User: The target is 2-dehydro-3-deoxygalactonokinase from Paracoccaceae.

Target sequence: MENWLAGSADNAQLRLWHNGTHASEDIALQGAAPDDLMRTRMDRLGISRAVLAGPDGARRPLPCTAMDPQPAAQGLHLLPGLSQASTGEYATATEATTIAGVLKAQPRFDGAICLTGDTTLWAHISAQEVVSITRTGTGKLFHALYGAILPEIDAEFDHALSETLSRPERLMRLTATATSGAGLGALIGAELAAARPWWLGLQVLAFGPLARFVTHALQLQGTAVTEGASDAALLAGLQHAAG

Starting nanobody, numbered sequentially: QVQLQESGGGLVQAGGSLRLSCAASERIFKSYLIGWFRQGPGKEREFAAAISSKGGTTYYADSVKGRFTISRDNDKNTVYLQMNSLKPDDTAVYYCAATTRLIYSVSDFLSAVQYWGQGTQVTVSS

In silico complex, binder last:
Amino acid sequence: MENWLAGSADNAQLRLWHNGTHASEDIALQGAAPDDLMRTRMDRLGISRAVLAGPDGARRPLPCTAMDPQPAAQGLHLLPGLSQASTGEYATATEATTIAGVLKAQPRFDGAICLTGDTTLWAHISAQEVVSITRTGTGKLFHALYGAILPEIDAEFDHALSETLSRPERLMRLTATATSGAGLGALIGAELAAARPWWLGLQVLAFGPLARFVTHALQLQGTAVTEGASDAALLAGLQHAAG
Amino acid sequence: QVQLQESGGGLVQAGGSLRLSCAASERIFKSYLIGWFRQGPGKEREFAAAISSKGGTTYYADSVKGRFTISRDNDKNTVYLQMNSLKPDDTAVYYCAATTRLIYSVSDFLSAVQYWGQGTQVTVSS
């Protein structure tokens, strides 16, 4: 098996994998460019093959496939993000690579991929392409109101979810006094009302820290939904790009 | 660019007290969950305490509850760990850590950390 180095970067850190490992080494960027750090590490390790999903990479206009590595110096390939000109929305290189990993494992998948985190990216998948995307601020809003610790799914969550899924305008009143459980329920319900074109009548794959809440909510609606593992999907996408 | 900087470590006799400081950048201090981990000799890094930027809610490991107090100083963008009734088992390198990632409980904090400090040594003699 050929030696390679794979990286995924945001504005704060670079996560690195070597072939034959599943655990990442996490490196603080501290202002350094991720591609420079990748090339430095390639030189130190004697590795001539690498891929990087970085924050400032090129973006490919939708509709398109999720993966198209772009060559750069020293055998490094940069993995692009995705852009949607109609709305100005985009998917990061890491998100696009994660989608590519999902589709590598399920090449016939047709439906929506929901990547939750600080924000949630909804991506509509048809004929092995990403067709359209939308981004919601559910994670940011929850964090701003309640902090980093997520609630349990309980009766307050379910009630608020039902309220805002059917009447999303109730979000503003419900979050004024809600506990974190009801607050997250209200946010998810309103998100699903807004994202209805991405899940109604479709199967959904959900990833990330809010995936279990999205999954629970969609199951109550009778939607075919499955949770996946974000890190495994990202690594699969990076391996696919390196291969 | 340093995002978290610890200070205040040192040598102290058992039963004594020590206060650690974690100076954070303004961005991290205002919105991140900030806390402390420690790594004793031959041991894995373990959670000690955390404080939320929202409402100042505090969280403690069972091994330090009642003895350690975490707090915030908004004027100095600094999080403190006041350690009282110190035991030799508290000997460790103490690391400041921060995240904005959503987690179910502080038991998930270690895997969610986005920024680590450099560490400060605390040694408790018998």

Reply: Every structure and outcome here is a prediction rather than a measurement.

User: Binder Tyr104 packs against target Leu150, Arg212 and Phe213 and hydrogen-bonds to Pro209's backbone; Val113 makes no steady contact. What's the likely effect of Y104D+V113Q?

Reply: Likely a loss in binding. Asp104 forms a salt bridge with Arg212, and Gln113 grazes target Gln13. The charge pair may not repay the lost ring contacts.

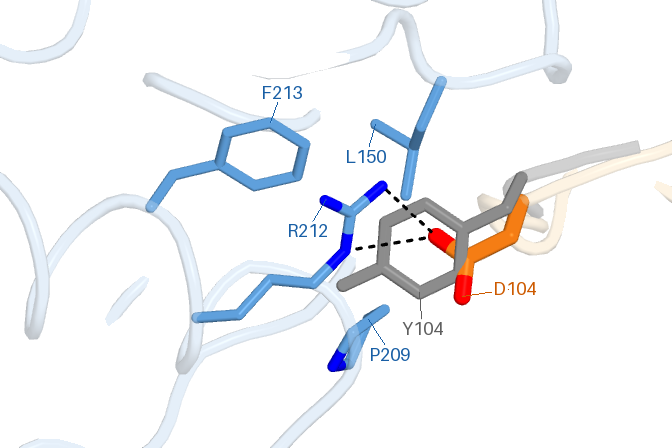
Y104D near Leu150, Pro209, Arg212 and Phe213, with the old side chain gray, the new one orange and target residues blue. Only one of the repeated predictions is pictured each time, with dashes for its possible hydrogen bonds; the text goes by what most predictions agree on, which may be fewer bonds.

User: Binder Ser31 makes a backbone hydrogen bond with target His143, and Leu33 brushes Ala148. Can S31V+L33F be regarded as beneficial?

Reply: No, it is predicted to be very detrimental. No reliable pose emerges; the added bulk in CDR1 may crowd the interface.

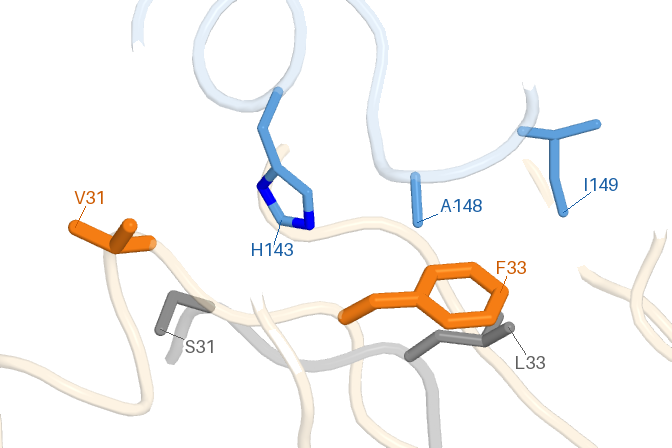
S31V+L33F near target His143, Ala148 and Ile149.

User: Next to binder Tyr104, Ser105 grazes target Ile149. Quick check on Y104P+S105G: gain, loss or wash?

Reply: A large predicted loss, with the binder's placement uncertain. Proline restricts the backbone and glycine loosens it, so CDR3 may change shape.

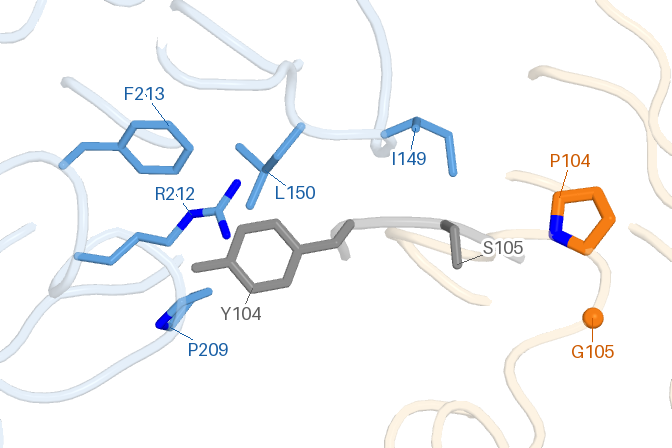
Y104P+S105G overlaid on the baseline pose, near target Leu150 and Arg212.

User: Binder Leu102 nestles among target Gly139, Phe142, His143, Ala148, Leu150, Pro209 and Leu210. Is binding lower or higher after L102K+Y104Q, which also replaces Tyr104?

Reply: Much lower, by prediction, with no dependable pose. Burying lysine's charge in that largely nonpolar pocket is probably costly, though Gln104 may contribute.

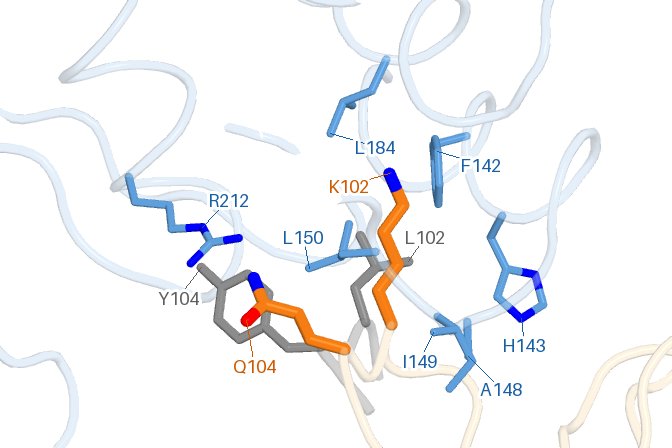
L102K+Y104Q overlaid on the baseline pose, near target Phe142, Leu150 and Arg212.

User: Binder Tyr59 and Ile103 both rest on target Ile149, and Ile103 pairs backbones with Ala148 and Leu150. What should Y59M+I103W do?

Reply: Likely weaken binding sharply. The complex is not confidently modelled. Tryptophan may be too large to preserve the backbone pairing, but Tyr59's ring is gone too.

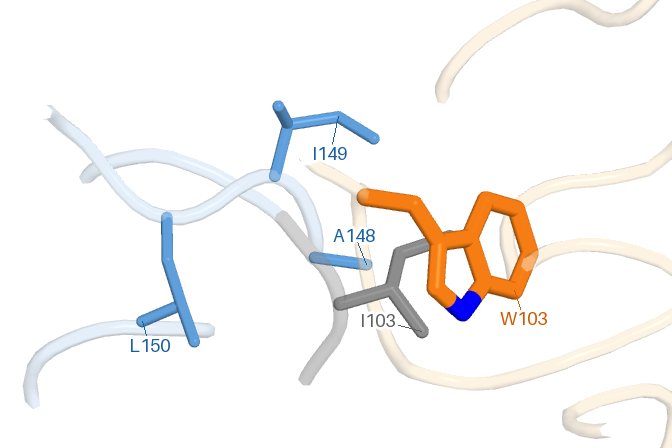
I103W overlaid on the baseline pose, beside target Ala148, Ile149 and Leu150.

User: Does Y59R alone, replacing that ring on target Ile149, help engagement?

Reply: No, it is predicted to hurt badly, leaving no trustworthy pose. A flexible, charged arginine probably covers this hydrophobic side chain poorly.

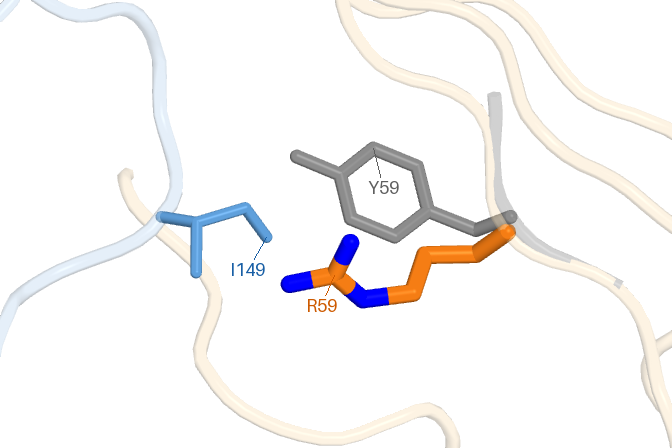
Y59R overlaid on the baseline pose, beside target Ile149.

User: Binder Tyr104 still lies against target Arg212 and its neighbors, and Val106 skims Ile149. Y104N+V106I: gain, loss or wash?

Reply: A predicted gain, making this mutant the baseline. Asn104 hydrogen-bonds to Arg212, while Ile106 still only skims Ile149. The ring is evidently dispensable. A short, neutral amide may suit this spot, though the contacts don't explain its advantage over aspartate, and Ile106 could share the credit.

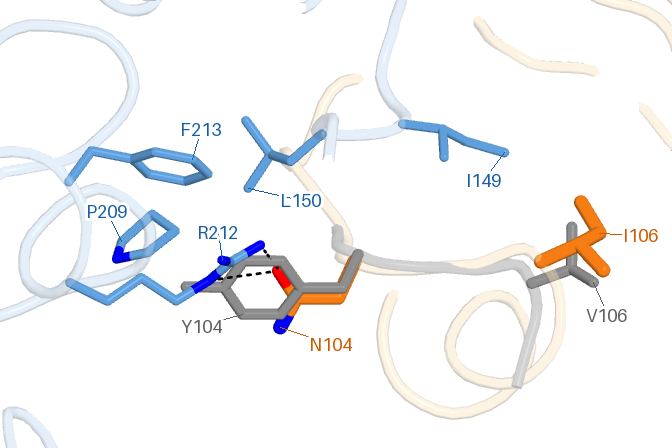
Y104N+V106I near target Ile149, Leu150 and Arg212.

User: Binder Lys54 lies along target Ala144, Tyr146 and Gly147, hydrogen-bonding to Ala144's backbone; Gln114 grazes Gln13. Is binding lower or higher after K54L+Q114N?

Reply: Predicted lower. Leu54 packs on His143 and Ala144, and Asn114 makes a backbone hydrogen bond with Gln13. Binder Tyr32 and Leu33 gain packing, but Ser31 and Thr100 lose their hold on target His143. Leucine probably lacks lysine's reach and polar tip.

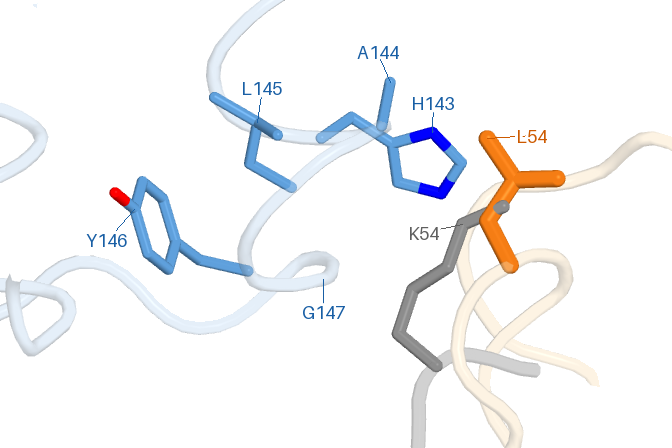
K54L beside target His143 through Gly147.

User: Binder Thr100 packs against target His143. What's the likely effect of K54T+T100H, which also takes Lys54 off the Ala144 stretch?

Reply: Likely no real change, so the baseline stays. His100 packs on His143 and hydrogen-bonds to target Asp118, while Thr54 hardly reaches Ala144 and Leu145. A gain and a loss may be cancelling.

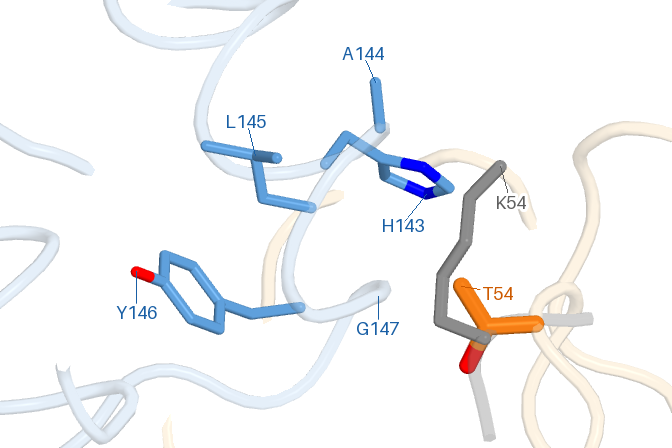
K54T beside target His143 through Gly147.

User: Binder Arg101 lightly touches target Asp10, Gln13 and Ala148, and Ile103 pairs with the Ala148 and Leu150 backbone. Is R101A+I103W beneficial?

Reply: No, the prediction is strongly unfavorable, with no settled pose. Both Trp103 mutants fare this way, which casts suspicion on its bulk without isolating it.

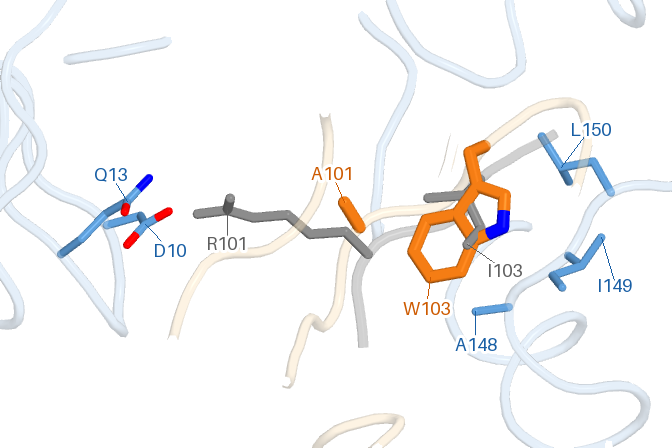
R101A+I103W near target Asp10, Gln13 and Ala148 through Leu150.

User: Binder Lys54 lines the target's Ala144 stretch, and Asn104 bonds to Arg212. Quick check on K54R+N104V: gain, loss or wash?

Reply: A large predicted loss, and the docking is uncertain. Valine cannot make asparagine's side-chain hydrogen bond, and arginine's broader tip may fit poorly despite keeping the charge.

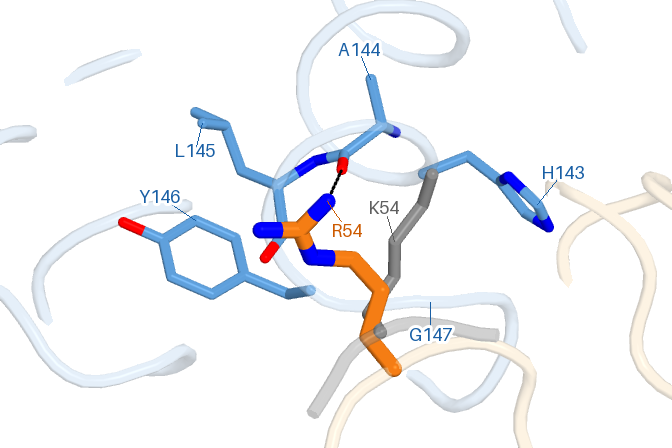
K54R beside target His143 through Gly147.

User: Binder Ile103 sits on target Ile149, and Tyr115 on Ala12. Is binding lower or higher after I103K+Y115F?

Reply: Far lower in the prediction, without a credible pose. Phe115 loses only a hydroxyl, so I suspect the charge introduced at the hydrophobic Ile149 contact.

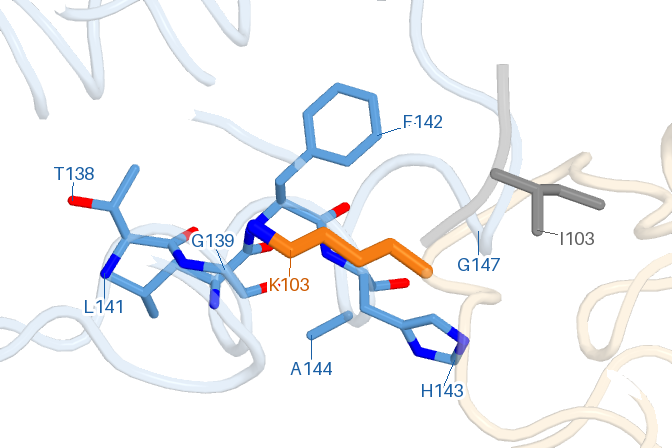
I103K overlaid on the baseline pose, near target Phe142, His143 and Ala144.

User: What would T100H do by itself, where binder Thr100 packs against target His143?

Reply: Likely improve binding, and it joins the baseline. His100 keeps the packing and adds hydrogen bonds to His143, one through backbone, although binder Ser31 loses its own. A ring that both packs and bonds seems well suited here. This also suggests Thr54 cancelled the benefit earlier.

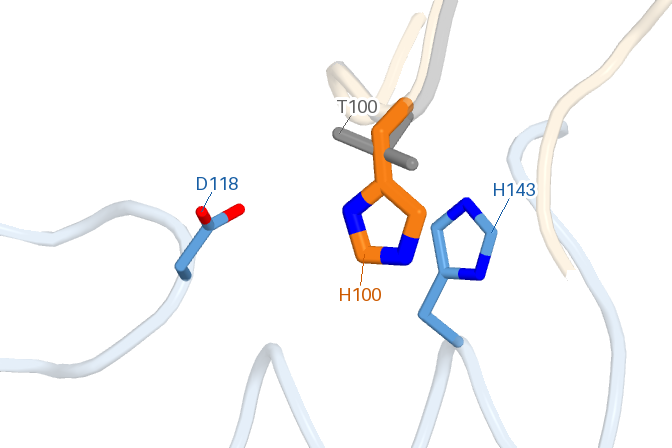
T100H near target Asp118 and His143.

User: Binder Ser31 now only brushes target His143, and Leu102 occupies the Phe142 pocket. Can S31D+L102F be considered beneficial?

Reply: Yes, it is predicted to help, and both edits carry forward. Asp31 remains marginal, while Phe102 touches the same residues leucine did. The larger ring plausibly fills the pocket better, but neither edit is tested alone.

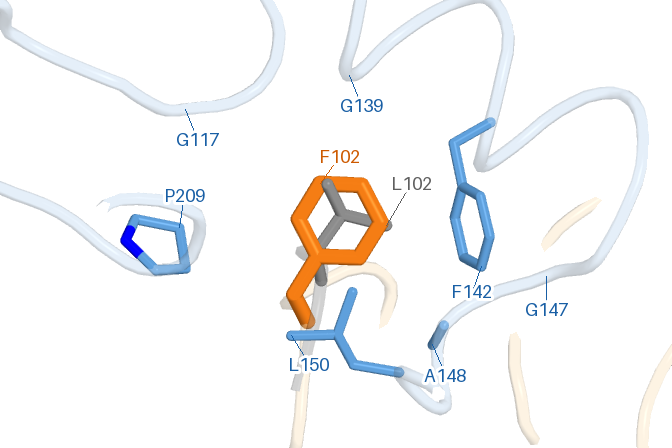
L102F among target Gly139, Phe142, Ala148, Leu150 and Pro209.

User: Binder Lys54 now packs along target Ala144 through Gly147, and Tyr59 covers Ile149. K54Y+Y59I: gain, loss or wash?

Reply: A predicted loss, so the baseline stands. Tyr54 just grazes Ala144, and Ile59 scarcely meets Ile149. Reduced packing at both sites is the likely cause.

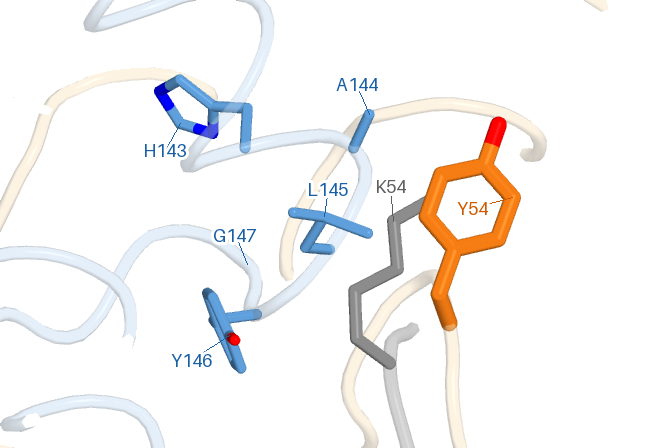
K54Y beside target His143 through Gly147.

User: Binder Asp31 skims target His143, and Asn104 bonds to Arg212. Is binding lower or higher after D31N+N104A?

Reply: Predicted lower. Asn31 stays peripheral, and Ala104 only brushes Ile149, Leu150 and Arg212. The missing hydrogen bond probably matters, though losing Asp31's charge might too.

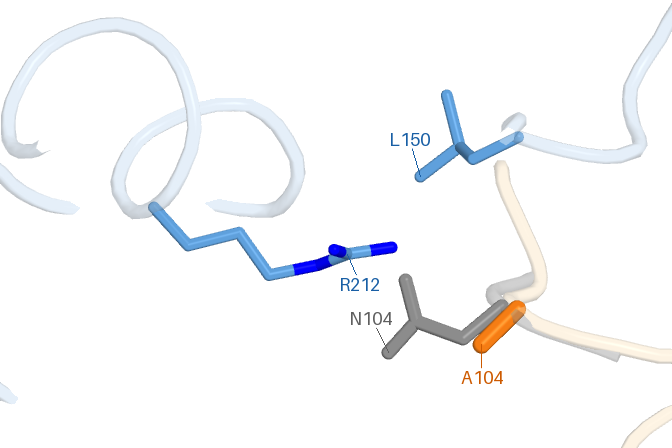
N104A near target Leu150 and Arg212.

User: Which design is best overall, and what does this target want?

Reply: The best carries S31D+T100H+L102F+Y104N+V106I. It is predicted to bind far better than the start, with a confidently modelled interface.

Final sequence: QVQLQESGGGLVQAGGSLRLSCAASERIFKDYLIGWFRQGPGKEREFAAAISSKGGTTYYADSVKGRFTISRDNDKNTVYLQMNSLKPDDTAVYYCAATHRFINSISDFLSAVQYWGQGTQVTVSS

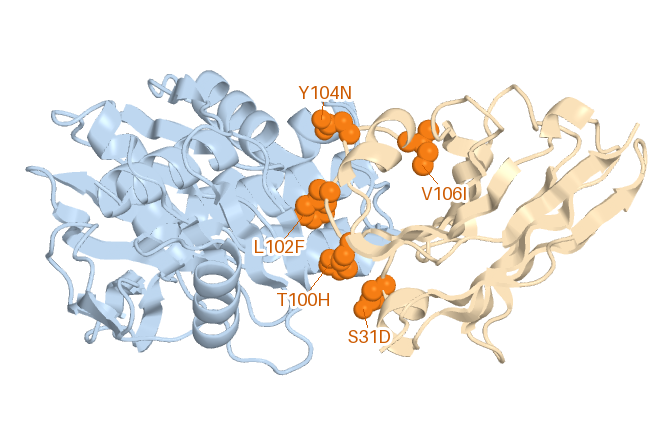
The final complex, with the target pale blue, the binder pale orange and the changed side chains as orange spheres.

The predictions favor an interface centered on CDR3. Binder position 102 wants a large hydrophobe, such as phenylalanine, in the pocket around target Phe142, Leu150 and Leu210. Ile103 pairs backbones with Ala148 and Leu150 and joins binder Tyr59 and Leu33 in packing on Ile149. His100 supplies packing and hydrogen bonds at target His143, Asn104 offers a short amide to Arg212, and Lys54's long chain lies along Ala144 through Gly147.

They disfavor positive charge at binder positions 59, 102 and 103, tryptophan at 103, proline or small hydrophobes at 104, added hydrophobic bulk at 31 and 33, and replacing Lys54. Apart from Y59R, those warnings rest on paired edits, so individual blame remains an inference.